# Designing a minibinder against ribosomal protein eL19

The target is eL19, a protein of the archaeal large ribosomal subunit: MDLTTQRRMAAEILKCGINRVHMNPNSIDDISDAVTRGDIRRLIHEGIIKAKPVKGISSGRKKARLKQKEGGKRKGHGSRKGSKYARFPKKRRWINTIRPIRRMLREYRDNGYISSETYRRYYRHASGGVFRSTSHMRSHMETEKAFLKLPEKEVK

The starting design is a 91-residue minibinder: SEEELEKFWDEFVDFMDSILDLLAIIYDDYMEKYYKKKAELEDNDDDDDDEEELDREDERFNRIMSRIFNFHQSIEKRMLPIFDELFALLQ

Backbone model:
Amino acid sequence: MDLTTQRRMAAEILKCGINRVHMNPNSIDDISDAVTRGDIRRLIHEGIIKAKPVKGISSGRKKARLKQKEGGKRKGHGSRKGSKYARFPKKRRWINTIRPIRRMLREYRDNGYISSETYRRYYRHASGGVFRSTSHMRSHMETEKAFLKLPEKEVK
Amino acid sequence: SEEELEKFWDEFVDFMDSILDLLAIIYDDYMEKYYKKKAELEDNDDDDDDEEELDREDERFNRIMSRIFNFHQSIEKRMLPIFDELFALLQ
């Protein structure tokens, strides 16, 4: 798995050295699928990619200053939250997933590969989050024999 | 007629899709500005109060975007079955 491109994009966005870019190993699949700067920014926002701290001479002083700020300047709980159910980044990723699926369904209907009834049924399934990708949907459609005529294979 | 209902269906889903496009554009633009501000705060100094305020604005923005998205999805999920019922009546 080559993540060099993603690491360089992240370093550029974070304005840090390439060696300071941390990529969460549990999310390597998400990182490898990132091809745009927007994708990398989402991963950074989700905490999957982050800049490591610059090693400083006085990290103890920084901790003391943070403690003082926390105790005297800011109210509320720490900067961590246990749950963020209103998080939009996952929804933004879903938009990236659903748009190709819906475009492919429209294309299938317009070219006569599926009936309008099948189009509406699969559109509803896709809206419910059933499909992970266009390939997943196509496989499901083939298994259910939803095609009136098969989209010819240019996939080989 | 069923033909008119199919046109209404297409207009509805096109409209709902355009809302998703708009949300994506708004989110991507906001996040670009957010990361620029965050990088400037980290490069210039370690003013934790400004970073906490930026994080609170980010949380509020994400909450607003999620509310819009959830409302959009609620409309779509309720309307699609109603269209199915209408198509069945017009066959």
């Amino acid at each position: 798995m080559d993540l060099t491109t993603q690491r360089r994009m992240a370093a550029e966005i974070l304005k840090c050295g390439i060696n300071r870019v941390h990529m969460n190993p549990n999310s390597i699949d998400d990182i490898s699928d990132a091809v745009t700067r927007g994708d990398i920014r989402r991963l950074i926002h989700e905490g999957i990619i982050k800049a490591k701290p610059v090693k400083g001479i006085s990290s103890g002083r920084k901790k003391a200053r943070l403690k003082q700020k926390e105790g005297g300047k800011r109210k509320g709980h720490g900067s961590r939250k246990g749950s963020k159910y209103a998080r939009f980044p996952k929804k933004r990723r879903w938009i990236n997933t659903i748009r190709p699926i819906r475009r492919m369904l429209r294309e299938y209907r317009d070219n006569g590969y599926i009936s309008s009834e099948t189009y509406r049924r699969y559109y509803r399934h896709a809206s419910g989050g059933v499909f992970r990708s266009t390939s997943h949907m196509r496989s499901h459609m083939e298994t259910e024999k939803a095609f009136l005529k098969l989209p010819e294979k240019e996939v080989k | 007629s069923e033909e008119e209902l199919e046109k209404f269906w297409d207009e509805f889903v096109d409209f709902m899709d355009s809302i998703l496009d708009l949300l994506a554009i708004i989110y991507d633009d906001y996040m670009e500005k957010y990361y620029k501000k965050k990088a400037e705060l980290e490069d210039n100094d370690d003013d934790d109060d400004d970073e906490e305020e930026l994080d609170r604005e980010d949380e509020r923005f994400n909450r607003i975007m999620s509310r819009i998205f959830n409302f959009h999805q609620s409309i779509e999920k309720r309307m699609l079955p109603i269209f199915d019922e209408l198509f069945a009546l017009l066959q």

The site is largely helical and rich in positive charge. Target residues Phe88, Trp94, Ile95, Tyr119 and Tyr123 offer nonpolar surface among Lys91 and a series of arginines running from Arg92 to Arg124. The binder meets it with two helices bearing acidic and hydrophobic side chains.

All structures and outcomes here are computed, so every statement about binding is a prediction and none is a measurement. Each variant is built on the current lead and compared with it. Substitutions always refer to the binder.

## D17Y and K77L

Modeling suggests that, with D17Y and K77L, the binder loses much of its affinity. In the starting design, Asp17 forms salt bridges with target Arg102 and Arg106, while Lys77 only grazes target Ser127. Tyrosine removes a negative charge and adds bulk, a possible cause of the loss. However, the variant cannot be placed reliably on the target, and neither substitution is tested alone.

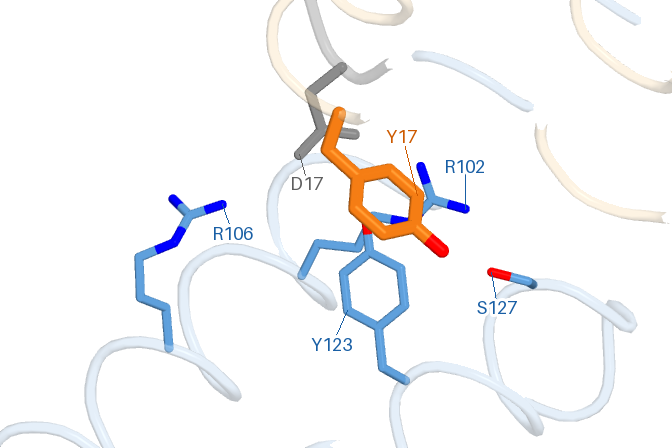
D17Y laid onto the earlier pose near target Arg102, Arg106, Tyr123 and Ser127, with the old side chain gray, the new one orange and target residues blue. Throughout, dashed lines are the polar contacts of just the one model drawn; the text follows the consensus of the predictions, so the two can differ.

## S1G and N70D

With S1G and N70D, the binder is expected to bind more tightly. Position 1 makes no lasting contact either way. On helix 2, Asn70 only brushes target Lys91, whereas the similarly sized but charged Asp70 forms a salt bridge with it. That pairing is the likelier explanation, although the substitutions arrive together and the binder also shifts, separating its Tyr27 from target Pro89. This variant becomes the current lead.

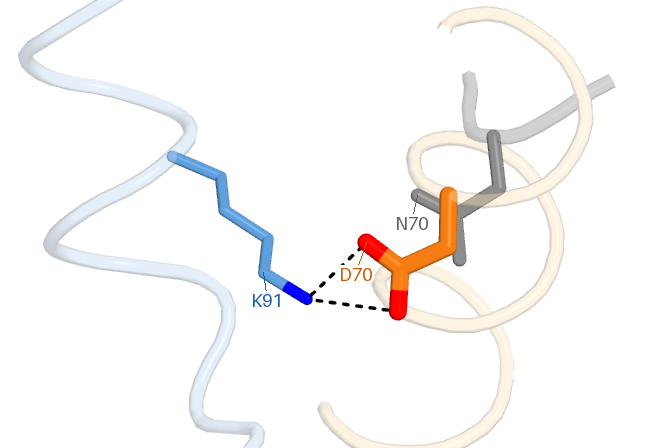
N70D beside target Lys91.

## D43E

With D43E in place, predicted binding stays about the same. The substitution lengthens an acidic side chain on helix 1, but neither version holds on to the target. The current lead is unchanged.

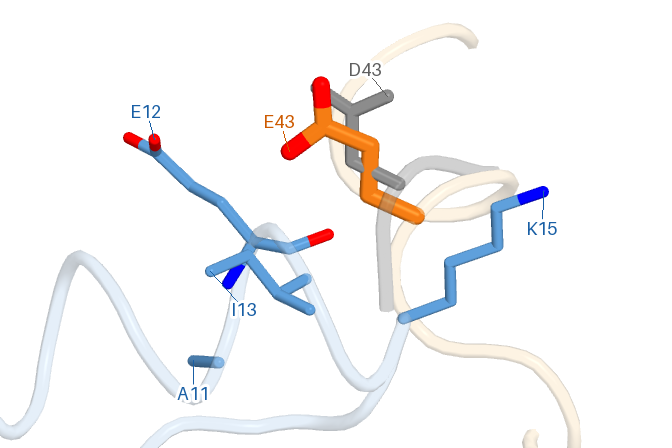
D43E with target Ala11, Glu12, Ile13 and Lys15.

## W9F and F69H

Together, W9F and F69H are predicted to weaken binding, and the pair is not kept. Phe9 retains the contacts of Trp9 with target Tyr119, Arg120 and Tyr123. Phe69 lies against target Phe88, Lys91, Trp94 and Ile95, but the smaller, more polar His69 reaches only Lys91 and Trp94. Binder Leu20, Ala24 and Met65 also lose contacts. Poorer coverage of this nonpolar patch may explain the result, though the pair cannot establish which substitution is responsible.

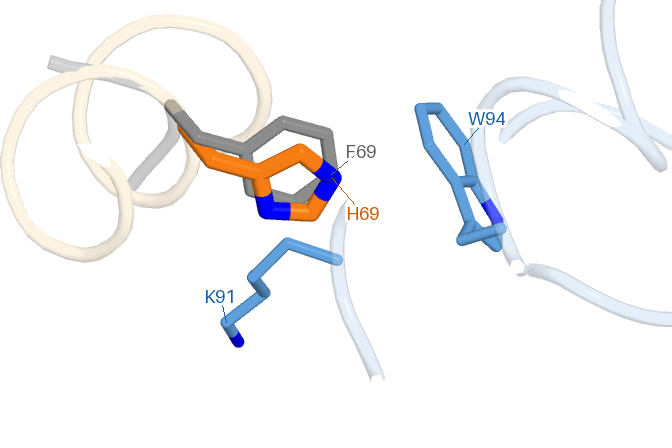
F69H beside target Lys91 and Trp94.

## E40K and D46K

Modeling suggests that the binder retains its affinity upon E40K and D46K. Position 40 on helix 1 has no stable partner before or after, and loop position 46 gives up only a faint touch on target Ser58 and Ser59. Even against a basic target, charge reversal seems tolerated this far from the main interface. The current lead stays.

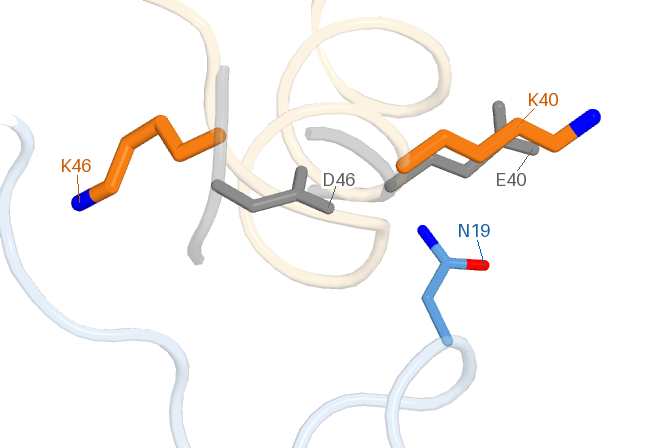
E40K and D46K, with target Asn19.

## W9F

With W9F alone, the binder is expected to bind more tightly. The smaller ring still rests against target Tyr119, Arg120 and Tyr123, but the binder settles differently. Its Asp10 gains a salt bridge to target Arg106, and its Leu20 reaches target Trp94. Meanwhile, binder Asp17 releases Arg102, Arg106 and Tyr123.

The benefit may come from this reseating, since position 9 keeps the same partners. The result also points to F69H as the liability in the earlier pair. W9F joins S1G and N70D in the current lead.

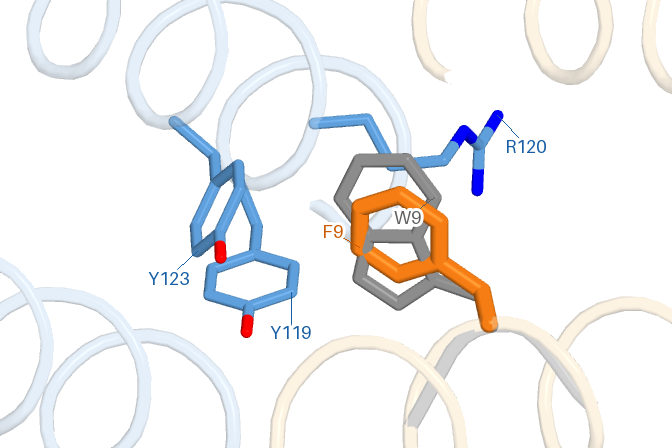
W9F among target Tyr119, Arg120 and Tyr123.

## E32D and D45G

With E32D and D45G in place, the model predicts much the same binding. One shortens an acidic side chain on helix 1, and the other removes one from the loop. Neither position engages the target consistently before or after, and neither change is carried forward.

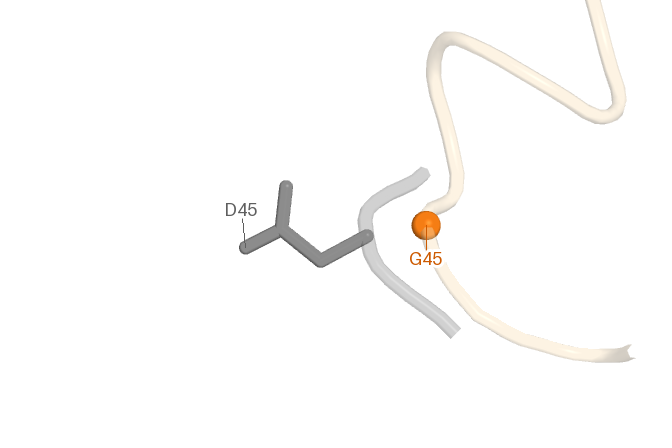
D45G, with no target residue close enough to draw.

## D58V and R63A

D58V and R63A are predicted to weaken binding, so the current lead stands. Neither original residue on helix 2 has a firm partner, and the only new local contact is Ala63 grazing target Ala86. Farther away, binder Asp10 loses target Arg106, and binder Asp17 moves from Arg99 back to Arg102 and Arg106. Valine suits helices poorly and might disturb the seating, but local contacts do not explain the loss.

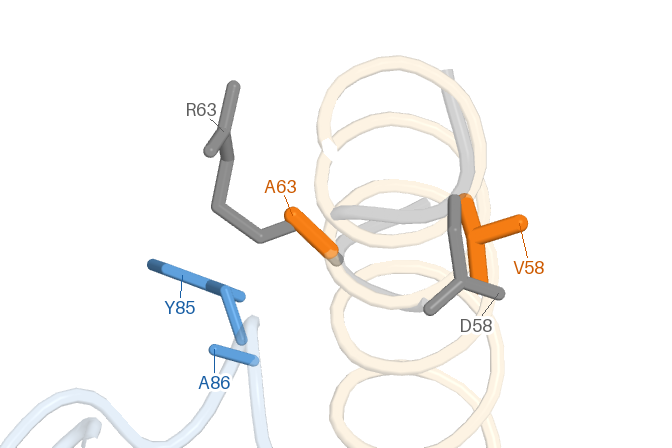
D58V and R63A, with target Tyr85 and Ala86.

## N44H

Modeling suggests that N44H leaves affinity essentially unchanged. This loop position stays clear of the target as either asparagine or histidine, so the new ring has no evident partner. It is not adopted.

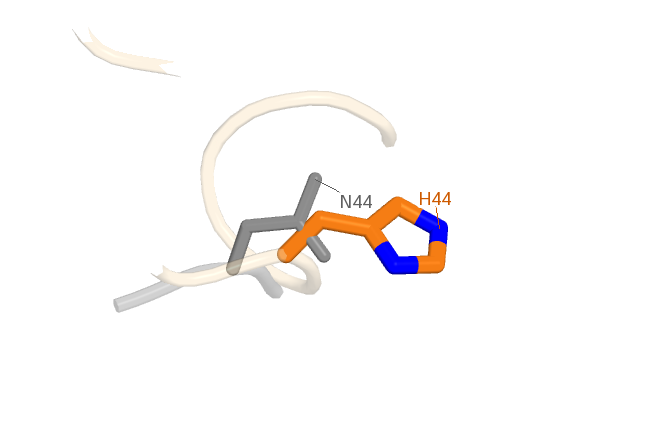
N44H, with no target residue near enough to show.

## L23Q and E32D

With L23Q and E32D, the binder is expected to bind less tightly, and both are set aside. Leu23 on helix 1 sits against target Phe88 and Ile95, whereas Gln23 keeps only Ile95. Position 32 remains unengaged, and binder Asp10 again loses target Arg106. A polar amide is a poor match for this nonpolar surface, making L23Q the likelier cause, though it is not isolated.

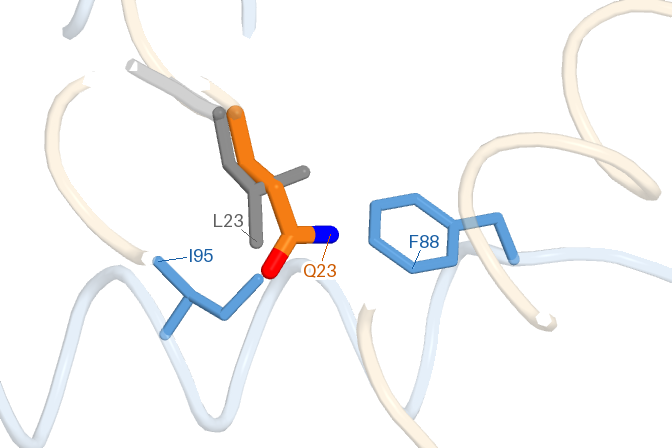
L23Q beside target Phe88 and Ile95.

## D21T and E32D

With D21T and E32D in place, computed binding is about level with the current lead, which is retained. Asp21 on helix 1 forms a salt bridge with target Arg99, and Thr21 replaces it with a hydrogen bond. In this pose Asp32 pairs with target Arg41, and binder Met31 and Tyr34 reach target His45. These additions could be offsetting a cost at position 21, or there may be little cost to offset.

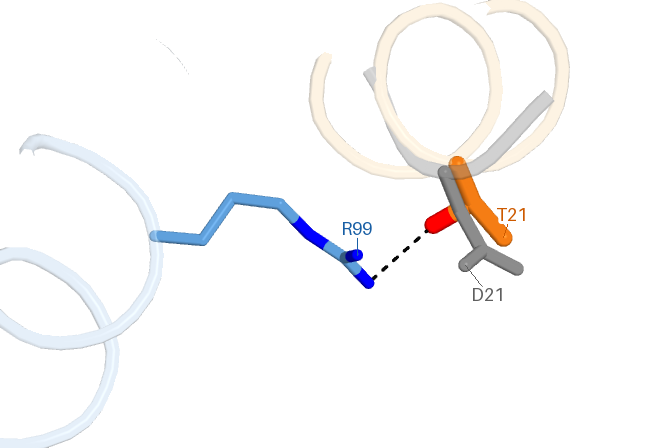
D21T beside target Arg99.

## E6D and E32D

E6D with E32D is predicted to have no appreciable effect on binding and is not kept. Asp6 preserves the salt bridge that Glu6 makes with target Arg120, while Asp32 finds no lasting partner. Position 6 apparently accommodates either length of acidic side chain.

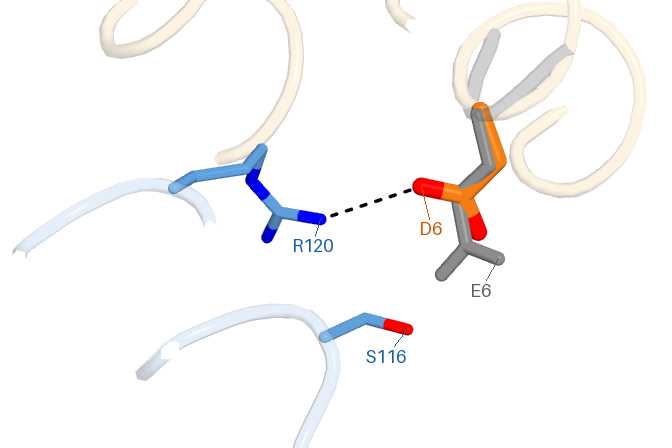
E6D near target Ser116 and Arg120.

## F69H and P81D

Modeling suggests that the binder loses affinity upon F69H and P81D. In the current lead, Phe69 touches target Lys91, Trp94 and Ile95, but His69 keeps only Lys91. Asp81 turns proline's contact with target Arg124 into a salt bridge, while binder Asp10 loses target Arg106. Whatever the new bridge contributes, it seems not to compensate for poorer nonpolar packing. Neither substitution is kept.

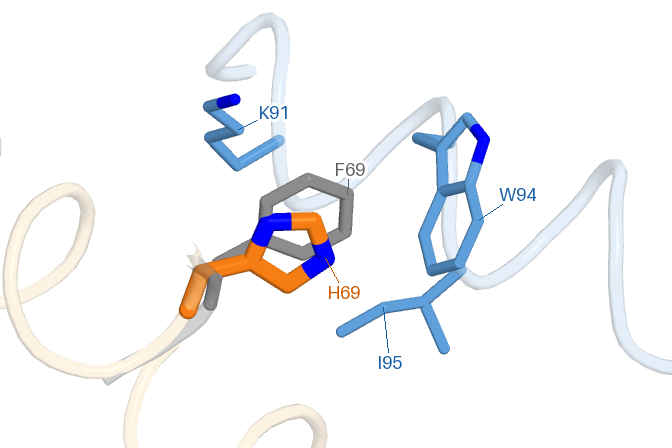
F69H with target Lys91, Trp94 and Ile95.

## D21T

With D21T alone, the binder is expected to bind about as tightly as before. Threonine again hydrogen-bonds to target Arg99, and binder Ala24 slips away from target Arg92. Without E32D to compensate, this suggests that a neutral polar group suffices at position 21, perhaps because binder Asp17 also pairs with Arg99. The current lead keeps Asp21.

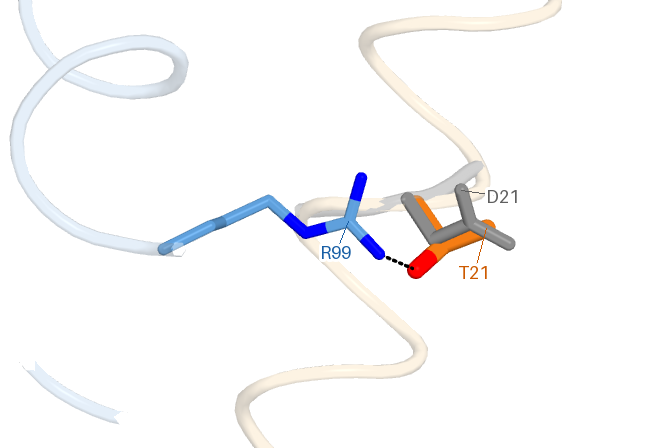
D21T on its own, next to target Arg99.

## D45G

With only D45G in place, the model predicts weaker binding, and the current lead stands. Neither residue at this loop position holds the target, yet binder Phe9 loses target Tyr123 and binder Asp10 loses target Arg106. Glycine might loosen the loop and alter how the helices sit. However, the same substitution is neutral alongside E32D, so the cause remains uncertain.

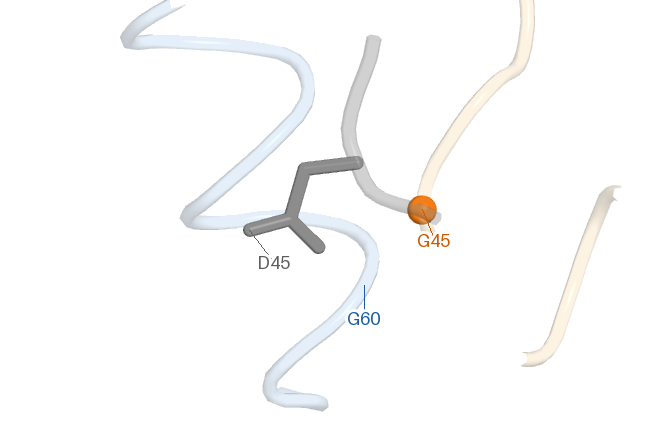
D45G with target Gly60.

## E32D and F69H

E32D with F69H is predicted to weaken binding greatly, and the variant is dropped. Asp32 has no stable partner, and His69 touches target Lys91 and Trp94 but not Ile95. Binder Asp10 loses target Arg106 as binder Asp17 returns to it. All the His69 variants fare worse, whereas E32D appears in several neutral ones. Histidine's polarity is therefore the main suspect, although the contacts do not explain the size of this loss.

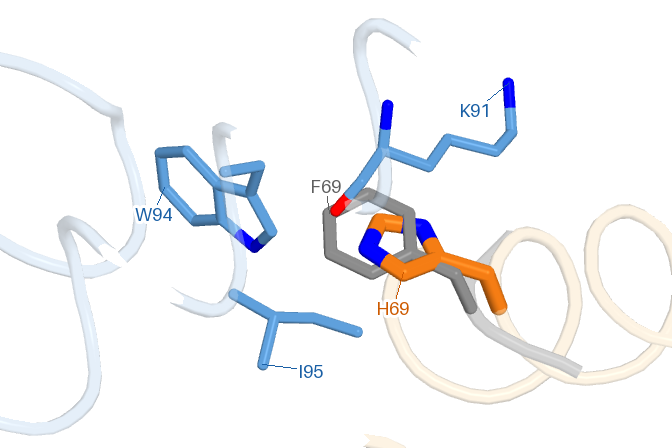
F69H near target Lys91, Trp94 and Ile95.

## H72Y

Modeling suggests that the binder retains its affinity upon H72Y. Both rings lie against target Trp94, and tyrosine adds a hydrogen bond to target Arg102. Nearby on helix 2, Phe69 loses touch with target Ile95, so gain and loss may cancel. The current lead keeps His72.

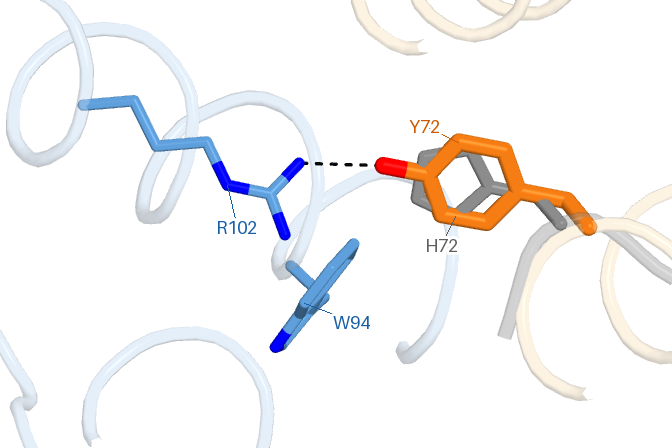
H72Y with target Trp94 and Arg102.

## The resulting design

The best design carries S1G, W9F and N70D, and is predicted to bind far better than the start, with a confidently modeled interface: GEEELEKFFDEFVDFMDSILDLLAIIYDDYMEKYYKKKAELEDNDDDDDDEEELDREDERFNRIMSRIFDFHQSIEKRMLPIFDELFALLQ

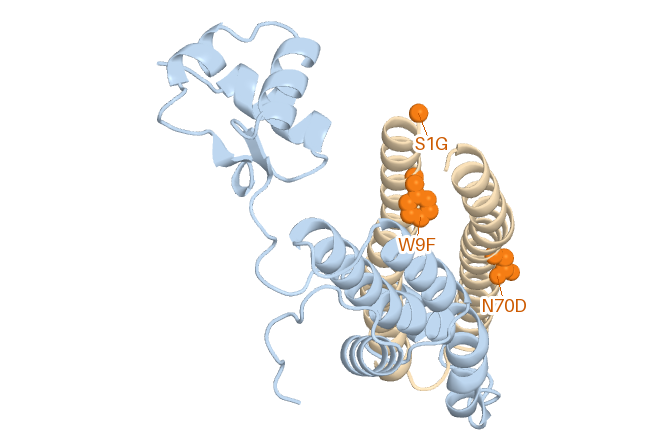
The whole final complex, with the target pale blue, the binder pale orange and side chains that differ from the start as orange spheres.

## What this target wants from a binder

The predictions favor nonpolar side chains over target Phe88, Trp94 and Ile95, supplied by binder Leu20, Leu23, Tyr27, Met65 and Phe69. Histidine or tyrosine serves at position 72. Against target Tyr119, Arg120 and Tyr123, position 9 does better with phenylalanine than tryptophan.

Around these patches, the models favor acidic residues facing the target's positive charges. Binder Asp70 pairs with Lys91, Asp10 with Arg106 and Arg109, and Asp17 with Arg99. Either acid works at position 6, and position 21 tolerates threonine. Binder Asp14, Asp28, Asp48, Asp55, Glu76 and Asp84 also bridge to arginines, though their individual importance is untested.

The predictions argue against histidine at 69 and, less firmly, glutamine at 23 or the D17Y and K77L pair. Changes away from the interface are often neutral, but some accompany loss of the bridge between binder Asp10 and target Arg106, a recurring feature of variants predicted to bind more weakly. A new salt bridge is best judged together with what happens across the rest of the interface.